# Case Study: A Nanobody Against the Endoribonuclease YoeB

The target is the bacterial endoribonuclease YoeB. Every structure and binding effect described here is computed by structure-based prediction; none is measured.

Target sequence, YoeB: MPKVLLSARAFNDFMYWAHNDRKILDKINALLNDIERNGVMNGIGKPERLKHEEGYSRRINDEHRMIYKMKGDVIAVKSCKGHYEDK

Starting nanobody and first incumbent, numbered sequentially along the chain: QVQLQESGGGLVQAGGSLRLSCAASGSTSRIASMGWYRQAPGKEREFVATIISSGKIYYADSVKGRFTISRDNAKNTVYLQMNSLKPEDTAVYYCAVAVAEEEDENEFLLYWGQGTQVTVSS

## p.Ile52Phe with p.Ala98Ser

The first mutant carries two mutations. Ile52, in CDR2, packs against the target's Met15, and Ala98, in CDR3, sits against the target's Phe11; both target residues lie on a helix. Phenylalanine replaces the first and serine the second. By the model, this mutant is less likely to bind, and the incumbent stays. The prediction settles on no trustworthy placement, so no new contacts can be read. A bulkier ring at 52 and a more polar group at 98 are both plausible causes, and the pair cannot separate them.

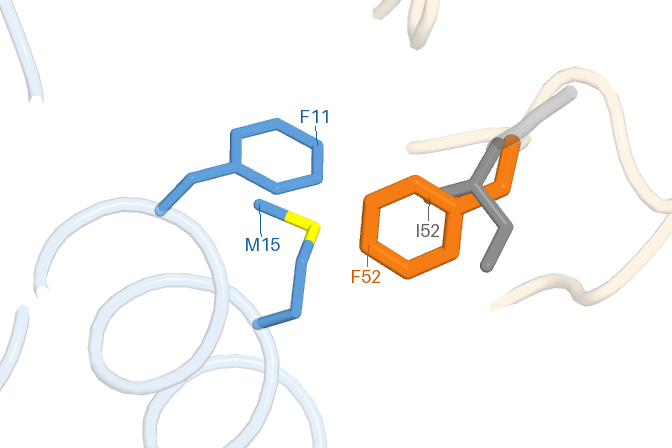
p.Ile52Phe near the target's Phe11 and Met15, laid onto the earlier design's pose, with the old side chain gray, the new one orange and the target's residues blue. Here and below, any dashes link polar atoms that lie close in one sampled model; the text follows the consensus of the predictions, so the two can differ.

## p.Asn106Tyr

Asn106, in CDR3, makes a backbone-to-backbone hydrogen bond with the target's Ala8. The mutation puts a tyrosine there. The model rates the mutant less likely to bind than the incumbent, which is kept. Again the predicted complex is too uncertain to show what Tyr106 touches. Since the original bond uses only backbone atoms, the likelier problem is the size of the new side chain.

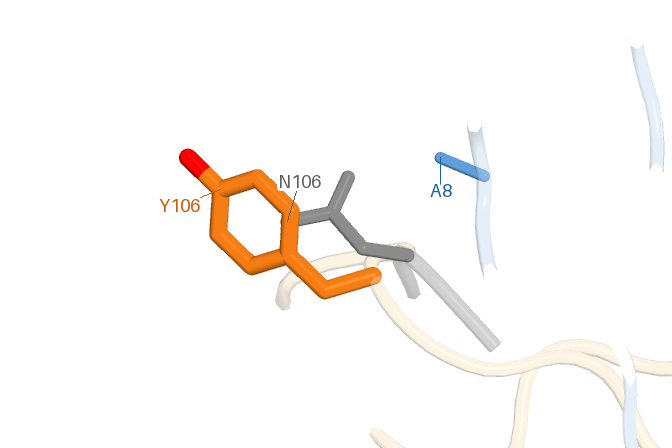
p.Asn106Tyr beside the target's Ala8.

## p.Ile52Phe

Here the mutation at Ile52, the CDR2 residue that packs on the target's Met15, is made alone, with Ala98 left as it is. The mutant is less likely to bind, by the model, and the incumbent stands. No reliable placement emerges for Phe52. The single mutation is thus enough to cause a predicted loss, probably because phenylalanine is larger than isoleucine; what serine at 98 does by itself remains unknown.

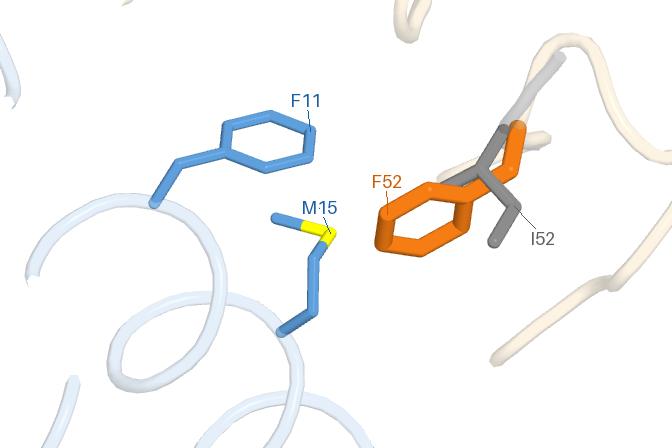
p.Ile52Phe alone, near the target's Phe11 and Met15, laid onto the earlier design's pose.

## p.Tyr58Arg

Tyr58, in CDR2, packs on the target's helix at Ala18 and His19. Arginine takes its place. By the model, the mutant is about as likely to bind as the incumbent, which therefore remains. Arg58 still lies against His19 but no longer against Ala18, and the neighboring Ile52 loses its packing on Met15. These losses bring no predicted penalty, and the contacts do not show what offsets them.

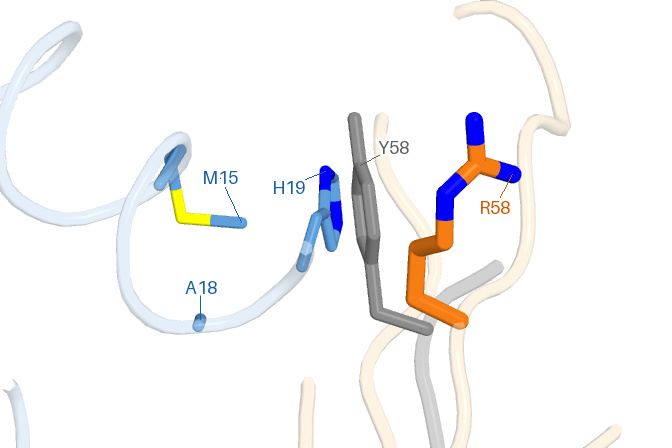
p.Tyr58Arg near the target's Met15, Ala18 and His19.

## p.Glu101Val

Glu101, in CDR3, rests its charged side chain against Leu5, a hydrophobic residue on a strand of the target. The mutation makes it valine. This mutant is more likely to bind, by the model, and becomes the incumbent. Val101 makes only marginal contact with Leu5, so added packing does not account for the gain. A likelier reason is that a charge no longer sits beside a greasy residue.

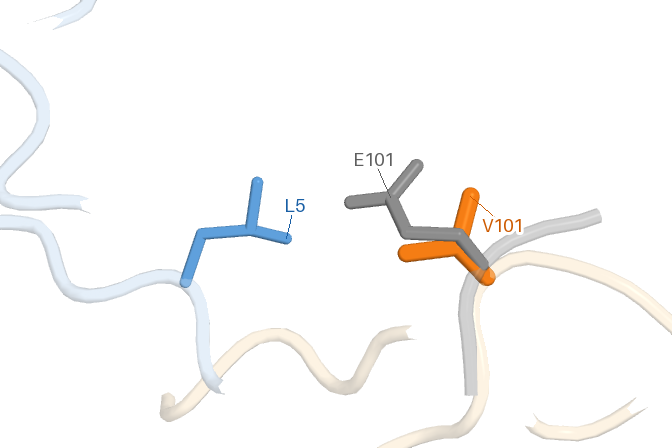
p.Glu101Val beside the target's Leu5.

## p.Tyr58His with p.Tyr59Trp

Two neighbors in CDR2 change together. Tyr58 packs on the target's Ala18 and His19, while Tyr59 only grazes the target's Arg22. Histidine and tryptophan replace them. The model sees no real difference in likelihood of binding, and the incumbent holds its place. His58 keeps both packing contacts and adds a hydrogen bond to His19; Trp59 makes slight contact with Ala18 instead of Arg22. The extra polar contact earns no visible predicted benefit, though an opposing effect from Trp59 cannot be excluded.

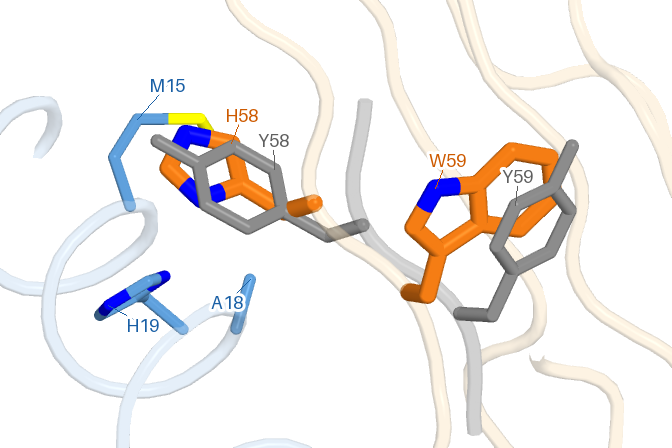
p.Tyr58His and p.Tyr59Trp near the target's Met15, Ala18 and His19.

## p.Leu110Arg

Leu110, near the end of CDR3, pairs backbone to backbone with the target's Val4 and packs on that same strand residue. The mutation installs arginine. By the model, the mutant is more likely to bind, and it takes over as the incumbent. The backbone bond survives, and Arg110 packs on Val4, Leu6 and Phe14 while hydrogen-bonding to Asn29. Its length and polarity probably let it serve both greasy and polar neighbors. The pose also has costs: Glu46 comes near the target's Asp26 and Lys64 near its Arg22, both pairs of like charge, and Phe47 leaves Ala18.

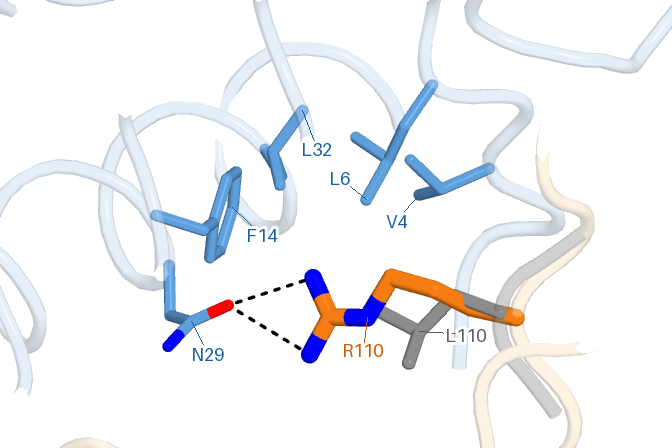
p.Leu110Arg among the target's Val4, Leu6, Phe14, Asn29 and Leu32.

## p.Arg110Tyr

The same position changes again, with tyrosine replacing Arg110 and its contacts to the target's Val4, Leu6, Phe14 and Asn29. The mutant is far less likely to bind, by the model, and the incumbent is retained. Only the backbone bond to Val4 remains. Although Glu46 also moves away from the like-charged Asp26, that relief does not rescue the prediction. Tyrosine probably fails here because it replaces neither arginine's packing nor its bond to Asn29.

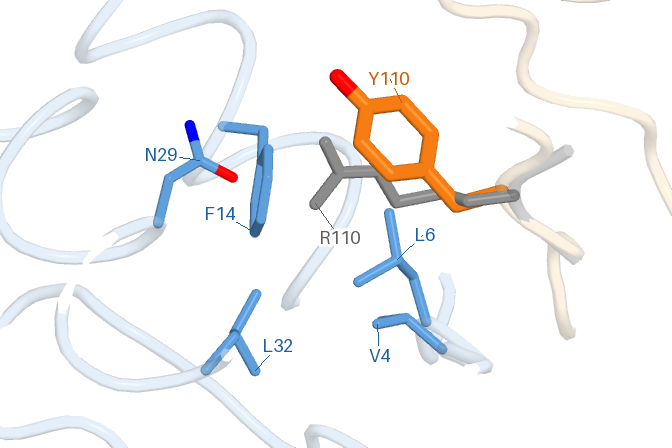
p.Arg110Tyr among the target's Val4, Leu6, Phe14, Asn29 and Leu32.

## p.Lys56Ser with p.Ala98His

Lys56, in CDR2, has no steady contact with the target, and Ala98, in CDR3, packs on the target's Phe11. They become serine and histidine. The model makes this mutant far more likely to bind, and it becomes the incumbent. Ser56 also lacks steady contact, whereas His98 packs on Leu6, Phe11 and Phe14. Phe47 regains Ala18, and the backbone of Tyr59 hydrogen-bonds to Arg22, while Arg110 gives up Phe14. A larger aromatic ring at 98 plausibly helps, but the two mutations are never separated, so the credit stays shared.

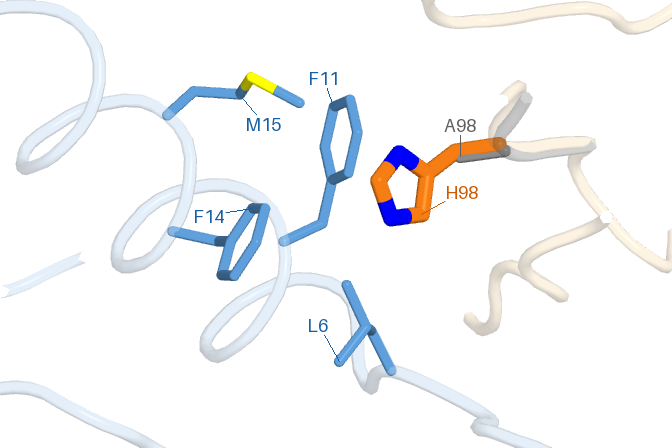
p.Ala98His among the target's Leu6, Phe11, Phe14 and Met15.

## p.His98Gly with p.Asn106Leu

Both mutations fall in CDR3. His98, packed on the target's Leu6, Phe11 and Phe14, becomes glycine; Asn106, joined through its backbone to Ala8, becomes leucine. By the model, the mutant is far less likely to bind, leaving the incumbent in place. Its predicted placement is too unsure to yield contacts. Glycine has no side chain with which to replace the histidine's packing, which may contribute, but the share due to Leu106 is unknown.

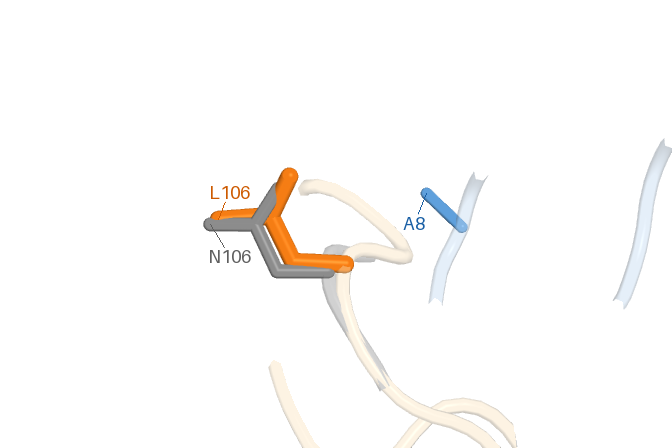
p.Asn106Leu beside the target's Ala8, laid onto the earlier design's pose.

## p.Arg110Leu

This mutation returns position 110 to its original leucine within the otherwise improved incumbent. Arg110 now packs on the target's Val4, bonds to it through the backbone and hydrogen-bonds to Asn29. The mutant is predicted to be far less likely to bind, and the incumbent is kept. Leu110 preserves both Val4 contacts but not the one to Asn29, a loss that probably matters. Elsewhere, His98 leaves Leu6, Tyr94 gains packing on Met1, and Lys64 no longer sits near the like-charged Arg22.

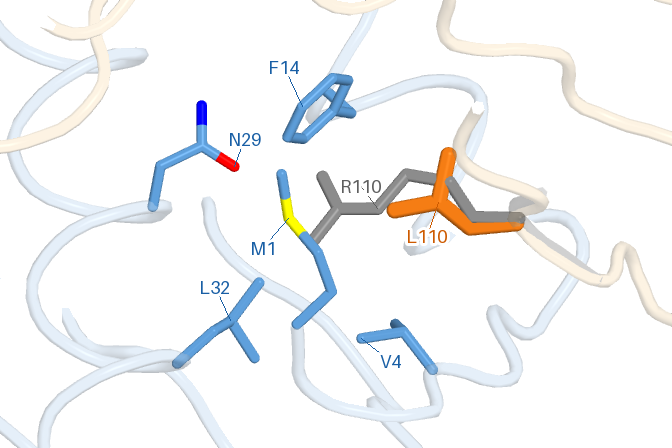
p.Arg110Leu near the target's Met1, Val4, Phe14, Asn29 and Leu32.

## p.Tyr58Trp

Tyr58, still packed on the target's Ala18 and His19, becomes tryptophan. The mutant and the incumbent are about equally likely to bind, by the model, so the incumbent stays. Trp58 keeps both contacts and reaches Met15, which Ser33 now touches too, while His98 loses Leu6. The larger ring gains surface in one place as packing disappears in another, which may be why the balance hardly moves.

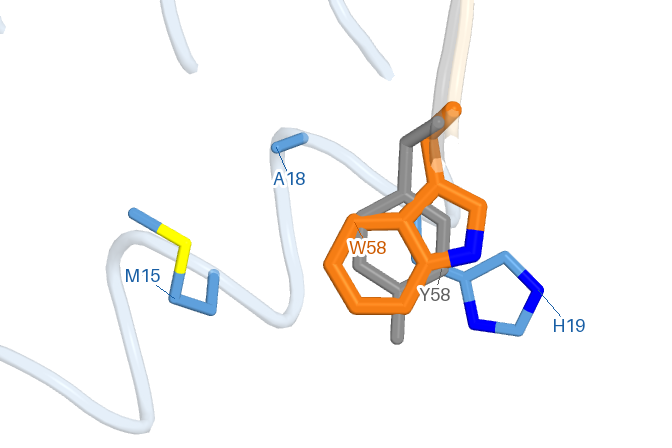
p.Tyr58Trp near the target's Met15, Ala18 and His19.

## p.His98Leu with p.Val101Phe

Two CDR3 residues change. His98, which packs on the target's Leu6, Phe11 and Phe14, becomes leucine, and Val101, which makes slight contact with Leu5, becomes phenylalanine. This mutant is far less likely to bind, by the model; the incumbent remains. Leu98 holds Leu6 and Phe11 but not Phe14, Phe101 packs on Leu5, and Ser33 loses Phe11. Replacing an aromatic ring with an aliphatic chain may weaken the fit at 98, yet Phe101 could equally be at fault.

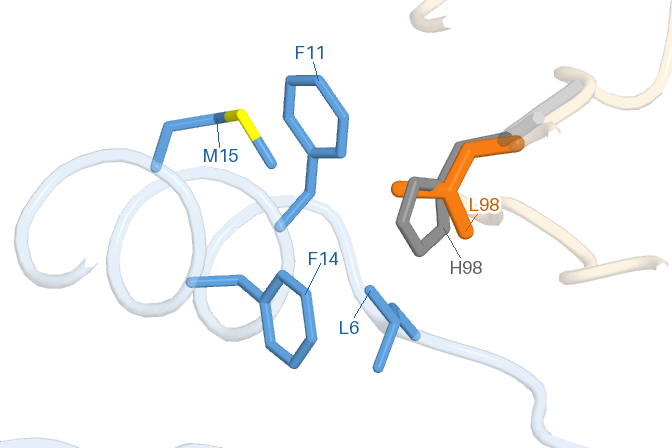
p.His98Leu among the target's Leu6, Phe11, Phe14 and Met15.

## p.Asn106His

Asn106, whose backbone bonds to that of the target's Ala8, becomes histidine. The model finds the mutant about as likely to bind as the incumbent, which stays. The backbone bond persists with His106. Histidine is smaller than the tyrosine tried earlier, so a moderate side chain is probably tolerable here even though it brings no new contact.

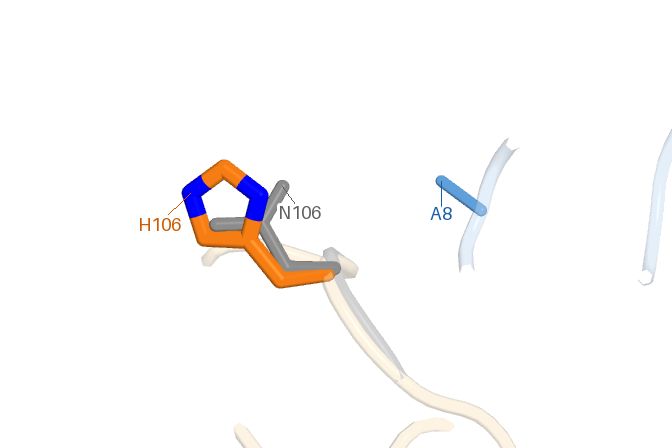
p.Asn106His beside the target's Ala8.

## p.Tyr58Arg with p.Asn106Gln

Arginine returns to position 58, where Tyr58 packs on the target's Ala18 and His19, and glutamine replaces Asn106, the backbone partner of Ala8. By the model, binding becomes far less likely, and the incumbent is undisturbed. Arg58 keeps both packing contacts and adds a hydrogen bond to His19; Gln106 keeps the backbone bond; His98 loses Leu6. Those contacts do not explain so large a drop. Arg58 alone is neutral in the earlier background, which casts some suspicion on Gln106 without proving it.

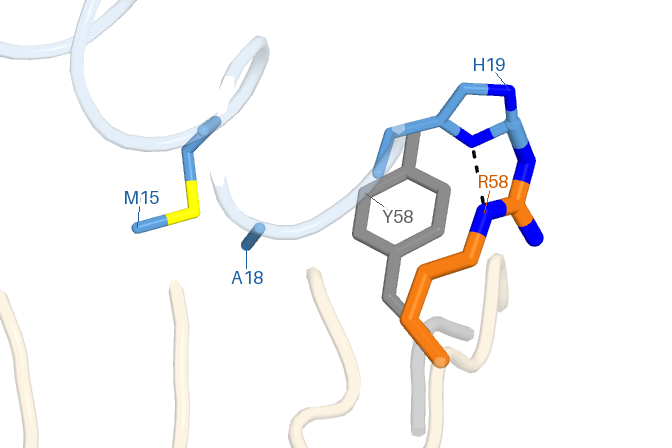
p.Tyr58Arg near the target's Met15, Ala18 and His19.

## p.Tyr59Gln with p.Glu107Val

Tyr59, in CDR2, hydrogen-bonds through its backbone to the target's Arg22. Glu107, in CDR3, packs on Leu5 and forms a salt bridge with Lys71, on a target strand. They become glutamine and valine. The mutant is far less likely to bind, by the model, and the incumbent holds. Gln59 retains the backbone bond, and Val107 still packs on Leu5, but the salt bridge is gone and Arg110 leaves Val4. Losing the charge opposite Lys71 is a likely contributor, though the pair is not separated.

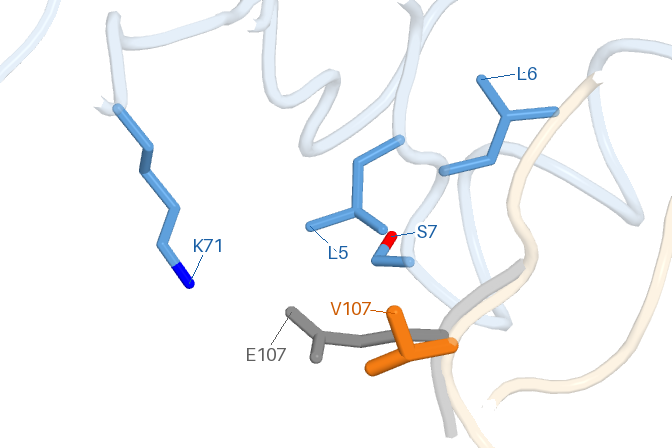
p.Glu107Val among the target's Leu5, Leu6, Ser7 and Lys71.

## p.Phe108Trp

Phe108, in CDR3, bonds backbone to backbone with the target's Leu6 and packs on Ala8 and Phe11. Tryptophan replaces it. The model judges this mutant far less likely to bind, so the incumbent is kept. Trp108 preserves the backbone bond and the packing on Phe11 but loses Ala8. The larger ring system probably suits this site less well.

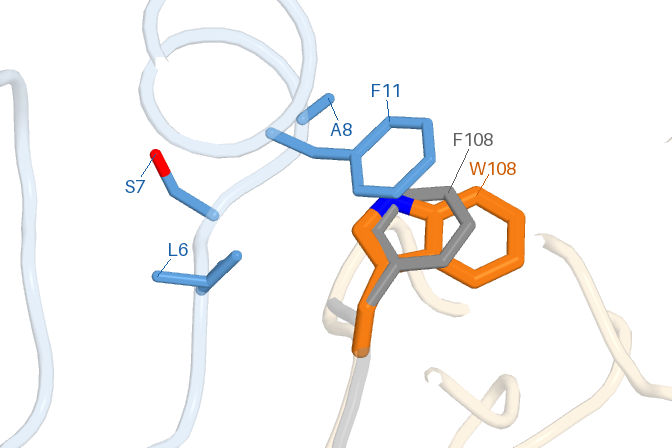
p.Phe108Trp among the target's Leu6, Ser7, Ala8 and Phe11.

## p.Asn106Met with p.Glu107Phe

Adjacent CDR3 residues change: Asn106, bonded through its backbone to the target's Ala8, becomes methionine, and Glu107, packed on Leu5 and paired with Lys71, becomes phenylalanine. By the model, the mutant is far less likely to bind, and the incumbent stands. Met106 keeps its backbone bond. Phe107 packs on Leu5 and Ser7 but cannot form a salt bridge, while His98 loses Leu6 and Arg110 loses Val4. The missing charge pair is again a plausible cause, with Met106 not excluded.

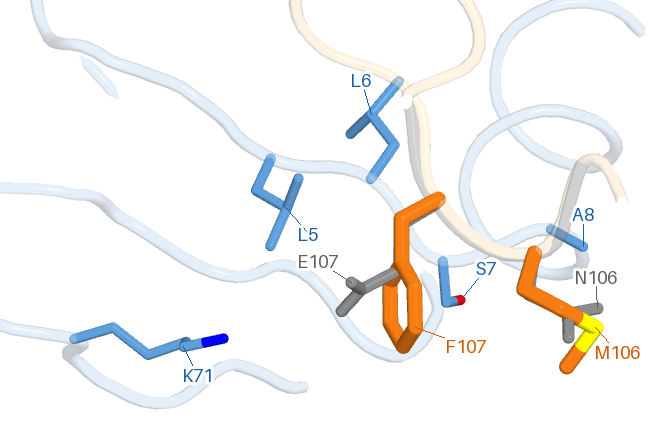
p.Asn106Met and p.Glu107Phe among the target's Leu5, Leu6, Ser7, Ala8 and Lys71.

## The overall best design

The best design is the mutant that gained p.Lys56Ser and p.Ala98His on top of p.Glu101Val and p.Leu110Arg. By the model, it is far more likely to bind than the starting nanobody.

Final sequence: QVQLQESGGGLVQAGGSLRLSCAASGSTSRIASMGWYRQAPGKEREFVATIISSGSIYYADSVKGRFTISRDNAKNTVYLQMNSLKPEDTAVYYCAVHVAVEEDENEFLRYWGQGTQVTVSS

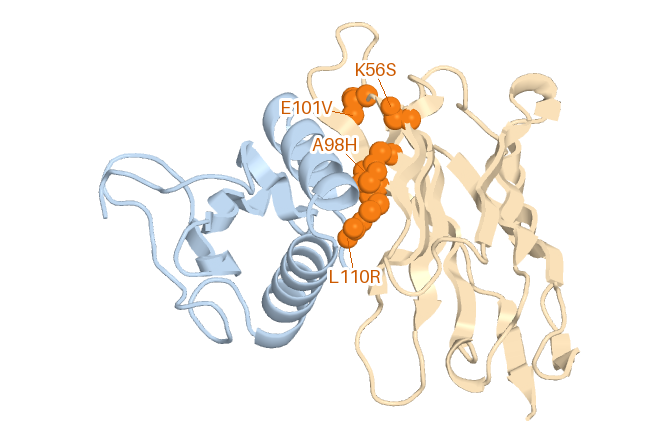
The whole final complex, with the target pale blue, the binder pale orange and the side chains that differ from the start shown as orange spheres.

## What YoeB wants from a binder

The predictions favor a CDR3 that pairs with the target's edge through its backbone, at Val4, Leu6 and Ala8, and chooses its side chains to suit each neighbor. Position 110 gives the clearest lesson: arginine, long and polar enough to pack on Val4 and reach Asn29, outperforms both leucine and tyrosine. Position 108 favors phenylalanine over tryptophan. At 107, glutamate opposite Lys71 looks valuable, since both mutants lacking it fare far worse, though each carries a second mutation.

Position 98 appears to want an aromatic ring of histidine's size against Leu6, Phe11 and Phe14, but every test of that histidine comes with a partner mutation. At 101, valine is preferred to glutamate beside Leu5; phenylalanine there is unresolved. Position 106 accepts asparagine or histidine, while tyrosine is best avoided, and leucine, glutamine and methionine appear only in losing pairs.

In CDR2, isoleucine at 52 suits Met15 better than phenylalanine. Position 58 is forgiving: arginine and tryptophan alone change little, as does histidine paired with a change at 59, so it offers little obvious leverage. The framework also contributes, with Phe47 against Ala18, Arg22 and Leu25, and Glu44 and Asp61 in salt bridges with Arg37 and Arg22. None of these is tested by mutation, nor are Glu46 and Lys64, which sit near target residues of like charge.

The predictions thus advise against oversized rings at 52, 106 and 108, against a negative charge beside Leu5 at 101, and against giving up the polar reach to Asn29. They also show that preserving a backbone bond is not enough when the side chain beside it is wrong for its surroundings.